A helical minibinder against a DUF4145 protein

The target is a DUF4145 domain-containing protein from the bacterial family Planctomycetaceae. Its site is a largely helical surface where nonpolar patches lie among charged side chains.

Target sequence: MEIANNILIAALDDMRGGYLVGMKELVEAEIFSDFMDQAEELYSKGYHPAAAVVAGCVLEDALRKLCEQQSKIELRDKPKLSWMNDRLKEHDIYNMLTHKKITANAELRNKAAHGEWEEFDKDDVKEMMSSINTFMQKHFG

Starting binder, 85 residues in three helices: SNEELKKILKELRKKLKKVQKEYDKKIKAAEAAGDEEKAAELERQMSEILSDIALAEFKAKMPDPDASVIKALVRVALIELEILQ

At the outset, the binder's third helix lies along the target's Leu42, Ala50, Val53, Val54, Cys57 and Ala113. Its first helix meets the target's Tyr47 and Trp117, and the loop before the third helix passes the target's Lys45. All structures here are computed, and each effect on binding is a judgment from a modelled interface, not a measurement. Each variant carries swaps in the binder and is compared with the parent sequence, the best design up to that point.

Glutamate in place of Ser51, with proline in place of Asp66, gives a large predicted loss. Ser51, in the second helix, only grazes the target's Arg16, whereas Asp66 in the loop forms a salt bridge with the target's Lys45. Proline removes that charge and restricts the backbone, which may matter, but the variant has no reliable pose to inspect.

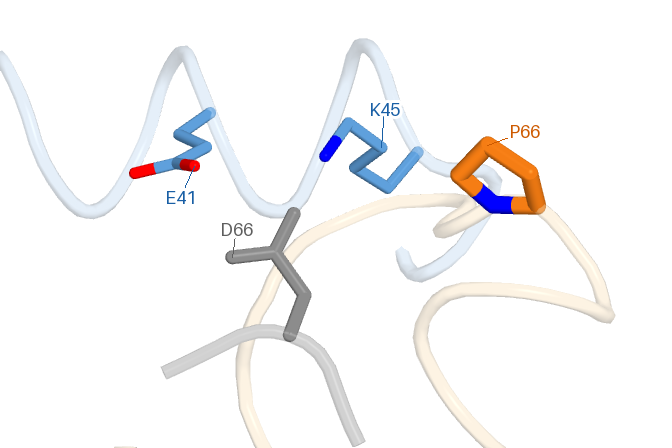
Proline in place of Asp66, overlaid on the parent pose near target Glu41 and Lys45, with the old side chain gray, the new one orange and target residues blue. Only one of the repeated predictions is pictured each time, with dashes for its possible hydrogen bonds; the text goes by what most predictions agree on, which may be fewer bonds.

Aspartate in place of Ser47, with glutamate in place of Pro65, is predicted to boost binding. The pose shifts, and position 47 in the second helix gives up its contact with the target's Leu20. In the loop, where proline had no steady partner, Glu65 makes a salt bridge to the target's Lys45 and a hydrogen bond to its Tyr47. These bonds plausibly help, although neither swap is tested alone. Both enter the parent sequence.

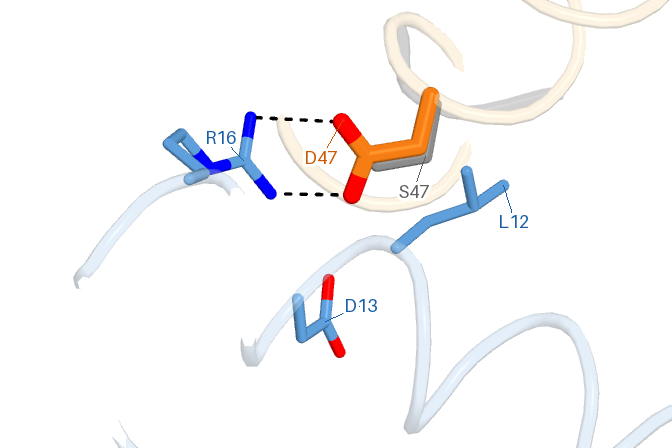
Aspartate in place of Ser47, with the old binder overlaid on the new pose near target Leu12, Asp13 and Arg16.

Isoleucine in place of Ser1 and tryptophan in place of Ile83 bring a large predicted loss. Ser1 merely brushes the target's Tyr47, while Ile83, near the end of the third helix, rests against the target's Arg109 and Ala113. An indole ring may be too bulky there, though the variant cannot be placed with confidence.

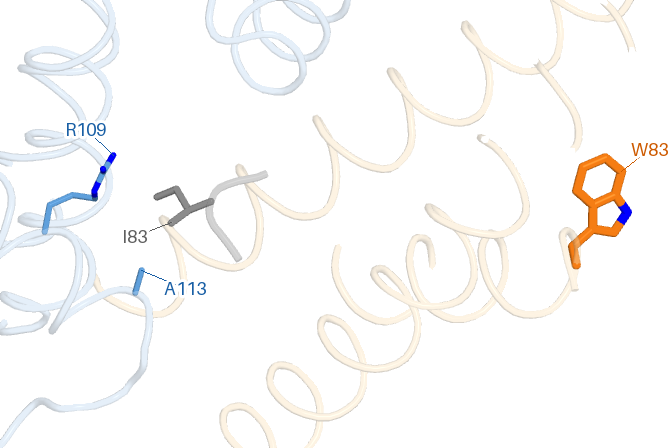
Tryptophan in place of Ile83, overlaid on the parent pose beside target Arg109 and Ala113.

Alanine in place of Glu65, together with glutamine in place of Ile83, is predicted to diminish binding. Alanine forfeits the bonds to the target's Lys45 and Tyr47. The polar Gln83 still touches the target's Arg109 but leaves its Ala113. The binder also shifts, shedding packing contacts at its Lys6, Val69 and Glu80, so the cost may be spread across the interface.

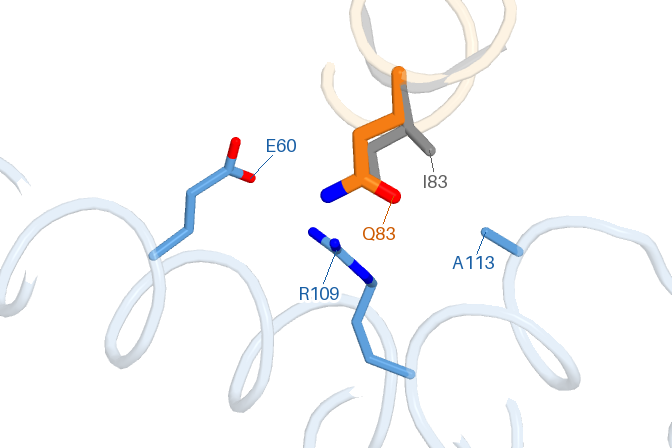
Glutamine in place of Ile83, with target Glu60, Arg109 and Ala113.

With phenylalanine in place of Arg13 and glutamine in place of Glu65, predicted binding is about unchanged. Position 13 in the first helix goes from a marginal contact to no steady one, and a shift in pose takes the binder's Glu80 off the target's Val53. Gln65 loses the salt bridge but keeps the hydrogen bond to the target's Tyr47, suggesting that this bond matters more than the charge. The parent sequence stands.

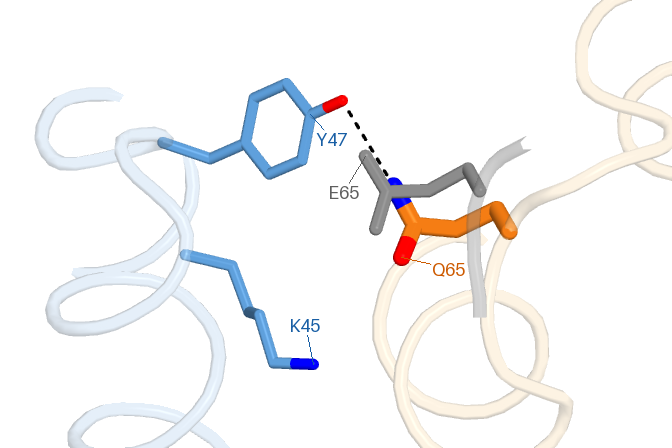
Glutamine in place of Glu65, with target Lys45 and Tyr47.

Glutamate in place of Lys6, paired with alanine in place of Glu65, yields a predicted loss. Lys6 lies against the target's Gly115 and Trp117, donates a hydrogen bond to that glycine's backbone and pairs with the target's Glu118. Glutamate can supply neither the donor nor the positive charge, and in the shifted pose it keeps only the tryptophan contact. Ala65 again loses its loop bonds, so either swap could be responsible.

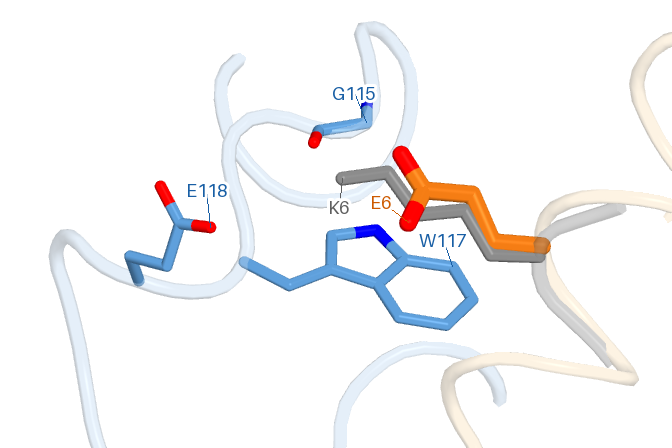
Glutamate in place of Lys6, with target Gly115, Trp117 and Glu118.

Glutamine in place of Asn2 and glutamate in place of Lys6 are predicted to diminish binding greatly. Asn2 hydrogen bonds to the backbone of the target's Gly46 and nestles against its Pro49 and Trp117. No dependable pose emerges. A longer amide may miss that backbone, leaving the first helix without either of its polar anchors.

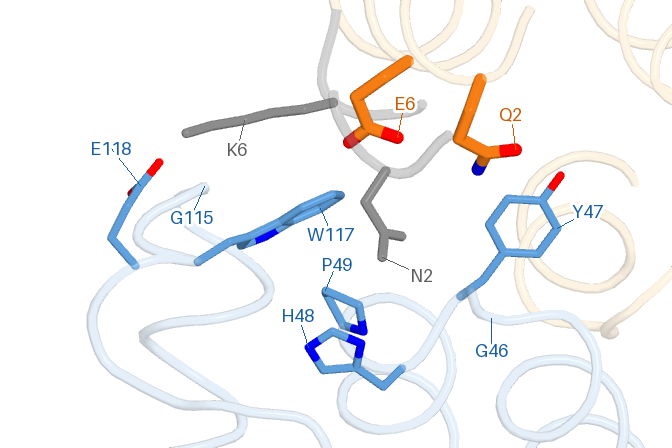
Glutamine in place of Asn2 and glutamate in place of Lys6, overlaid on the parent pose near target Gly46, Pro49, Gly115, Trp117 and Glu118.

Threonine in place of Ala72, with glutamate in place of Ile83, produces a predicted loss. In the third helix, Thr72 keeps alanine's contact with the target's Leu42 but not with its Gln38. Glu83 trades nonpolar packing for a salt bridge to the target's Arg109. The pose moves, and the binder's Arg75, Glu80 and Leu84 all lose contacts. The new ion pair apparently cannot repay the lost packing.

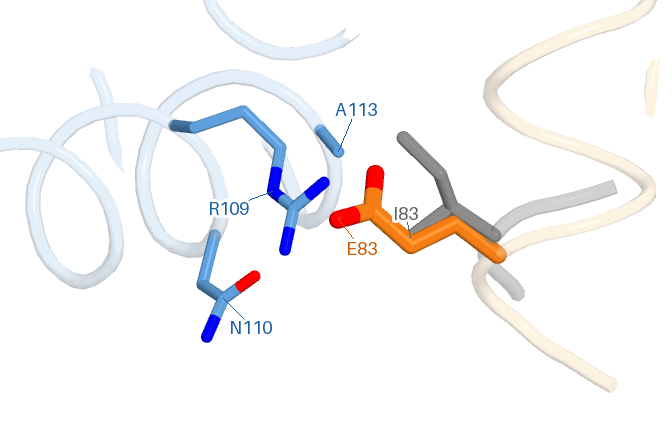
Glutamate in place of Ile83, with target Arg109, Asn110 and Ala113.

For glutamate in place of Leu5 and aspartate in place of Glu80, the predicted loss is large. Glu5 still meets the target's Tyr47 and Trp117, but sets a charge against rings that probably prefer leucine. The shorter Asp80 reaches the target's Ala113 but no longer its Val53. As the binder shifts, its Leu73 gains the target's Tyr47, while its Asn2 loses the backbone hydrogen bond and its Leu84 leaves the target's Ala113.

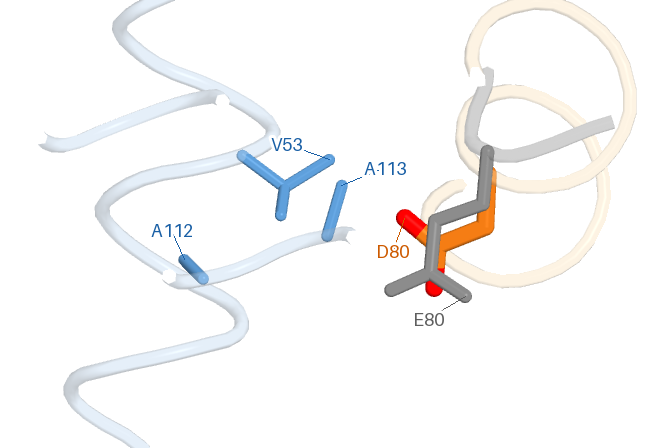
Aspartate in place of Glu80, with target Val53, Ala112 and Ala113.

Glycine in place of Glu43 and valine in place of Leu84 leave predicted binding much the same. Position 43 in the second helix has no steady target contact either way. Valine covers the target's Ala113 and His114 as leucine does, so a smaller aliphatic group seems sufficient. Neither swap is kept.

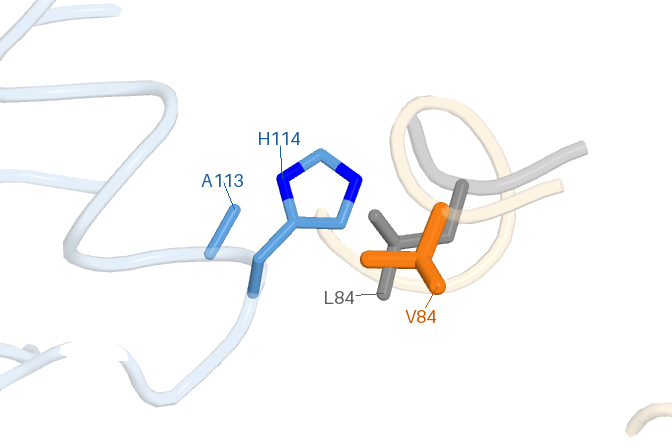
Valine in place of Leu84, with target Ala113 and His114.

Isoleucine in place of Glu80 and leucine in place of Ile83 bring a predicted gain. Ile80 touches the same target residues as glutamate, Val53 and Ala113, but offers these nonpolar groups a hydrocarbon, probably avoiding the cost of stripping water from a carboxylate. Leu83 retains the target's Arg109 and lets go of its Ala113. The separate contributions are unknown, and both swaps join the parent sequence.

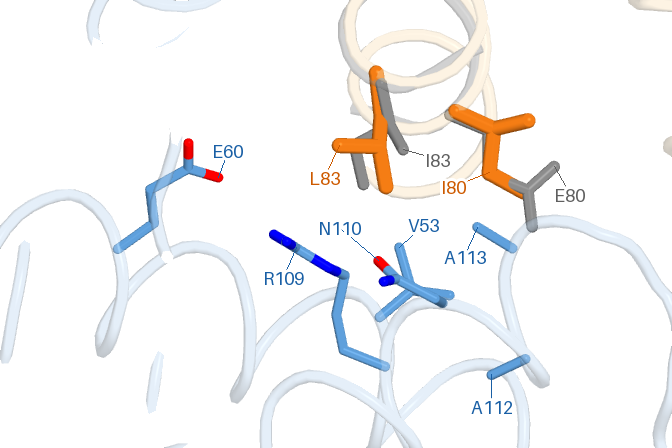
Isoleucine in place of Glu80 and leucine in place of Ile83, with target Val53, Arg109 and Ala113.

Threonine in place of Asn2, with lysine in place of Glu43, is predicted to diminish binding sharply. The variant finds no trustworthy pose. Short, branched threonine may fail to reproduce asparagine's bond to the backbone of the target's Gly46, but the charge reversal at position 43 could also contribute, even though Glu43 has no steady partner.

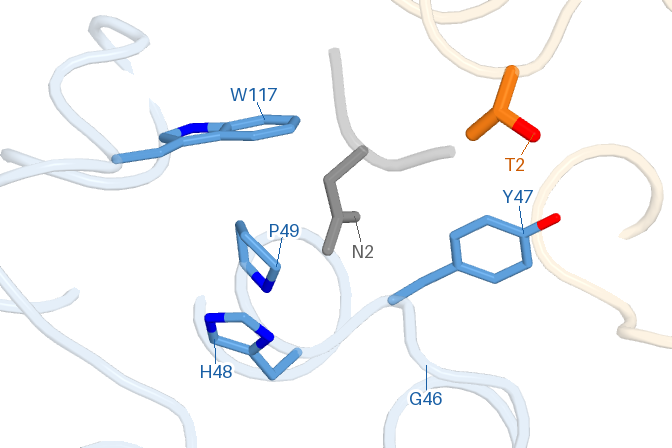
Threonine in place of Asn2, overlaid on the parent pose near target Gly46, Pro49 and Trp117.

Lysine in place of Glu43 and valine in place of Glu82 give a large predicted loss. Glu82, in the third helix, only skims the target's Glu2 and Ile3, and the variant's placement is uncertain. With so little contact at either position, the interface does not explain the result.

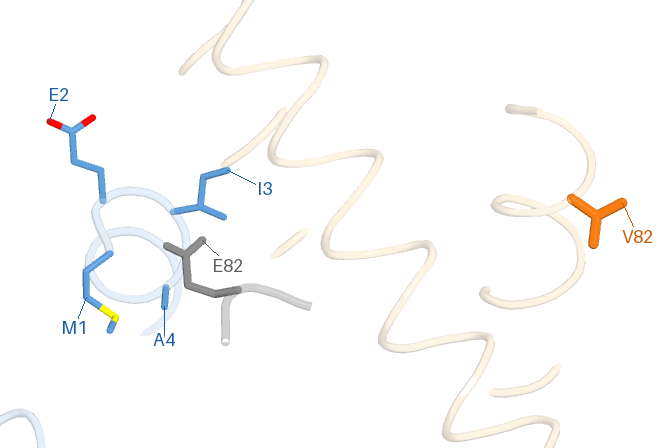
Valine in place of Glu82, overlaid on the parent pose near target Met1, Glu2, Ile3 and Ala4.

With lysine in place of Glu43 and aspartate in place of Glu65, the predicted loss is again large. Aspartate may be too short to keep the hydrogen bond to the target's Tyr47, though there is no reliable pose to confirm it. Every variant carrying Lys43 fares this badly. Since glycine is tolerated there, suspicion falls on adding lysine more than on losing glutamate.

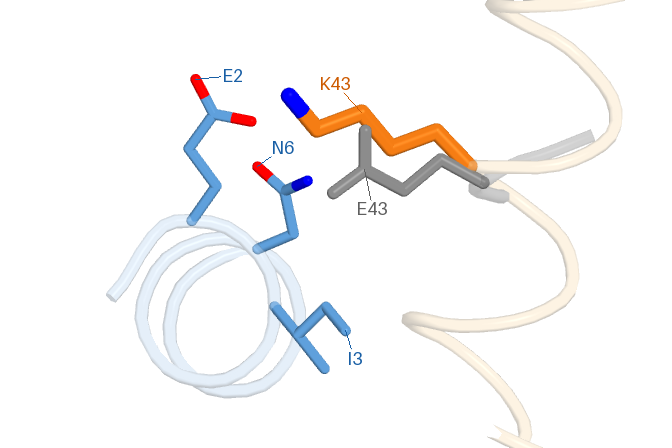
Lysine in place of Glu43, overlaid on the parent pose near target Glu2, Ile3 and Asn6.

Glutamine in place of Ile80, with valine in place of Glu82, is predicted to diminish binding. Gln80 exchanges packing against the target's Val53 and Ala113 for a hydrogen bond to that alanine's backbone. In the shifted pose, Val82 meets the target's Met23, and other binder residues reach the target's Tyr19 and Leu26. These additions seem not to compensate for the nonpolar fit lost at position 80.

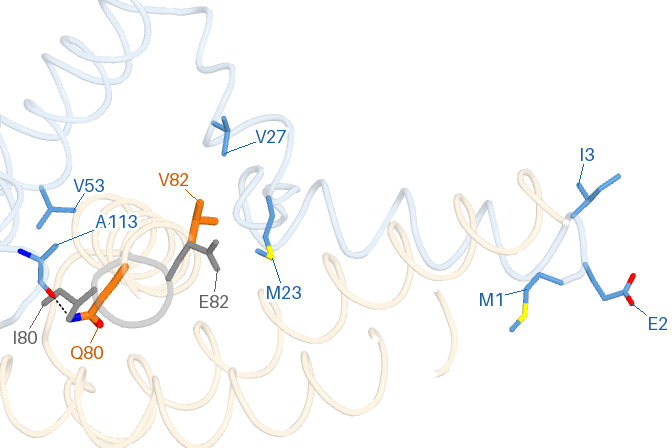
Glutamine in place of Ile80 and valine in place of Glu82, with target Glu2, Ile3, Met23, Val53 and Ala113.

Methionine in place of Lys6 and aspartate in place of Ile79 result in a large predicted loss. Methionine's side chain cannot donate lysine's hydrogen bond to the target's Gly115. Ile79 sits on the target's Val53, Val54 and Cys57, a nonpolar patch where a carboxylate is likely to be costly. Either swap could explain why no convincing pose appears.

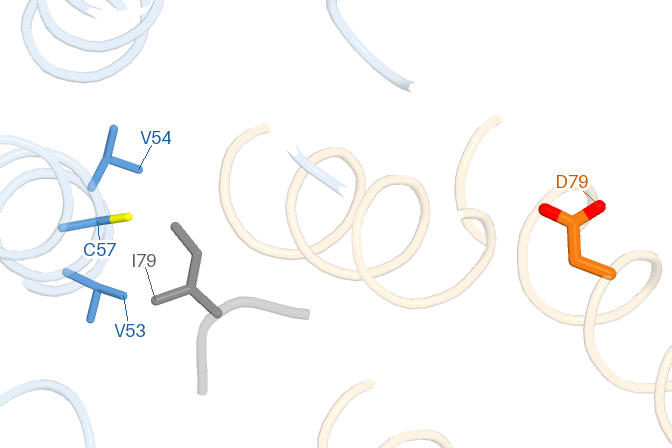
Aspartate in place of Ile79, overlaid on the parent pose beside target Val53, Val54 and Cys57.

The best design overall carries aspartate in place of Ser47, glutamate in place of Pro65, isoleucine in place of Glu80 and leucine in place of Ile83. It shows a large predicted gain over the start, and its interface is modelled with confidence.

Final binder: SNEELKKILKELRKKLKKVQKEYDKKIKAAEAAGDEEKAAELERQMDEILSDIALAEFKAKMPDEDASVIKALVRVALIILELLQ

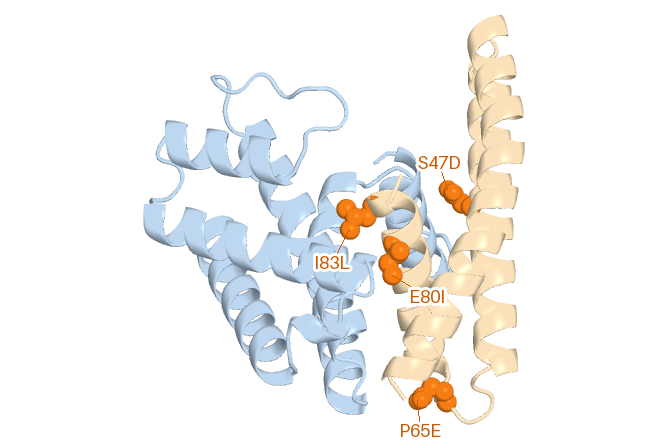
The whole final complex, with the target pale blue, the binder pale orange and side chains that differ from the start as orange spheres.

Against this target, the predictions favor an aliphatic face on the binder's third helix. Val76, Ile79 and Ile80 cover the patch around the target's Val53, leucine or isoleucine at 83 lies along the target's Arg109, and leucine or valine serves at 84. On the first helix, they favor Leu5 and Leu9 against the target's Trp117, with Asn2 and Lys6 bonding to the target's backbone. In the loop, they favor glutamate or glutamine at 65 to reach the target's Tyr47, and Asp66 beside its Lys45.

The predictions argue against acids at binder positions 5, 6 and 79, polar groups at 80, polar or very bulky groups at 83, replacement of Asn2, short side chains at 65, proline at 66 and lysine at 43. Because the swaps all come in pairs, each preference remains an inference.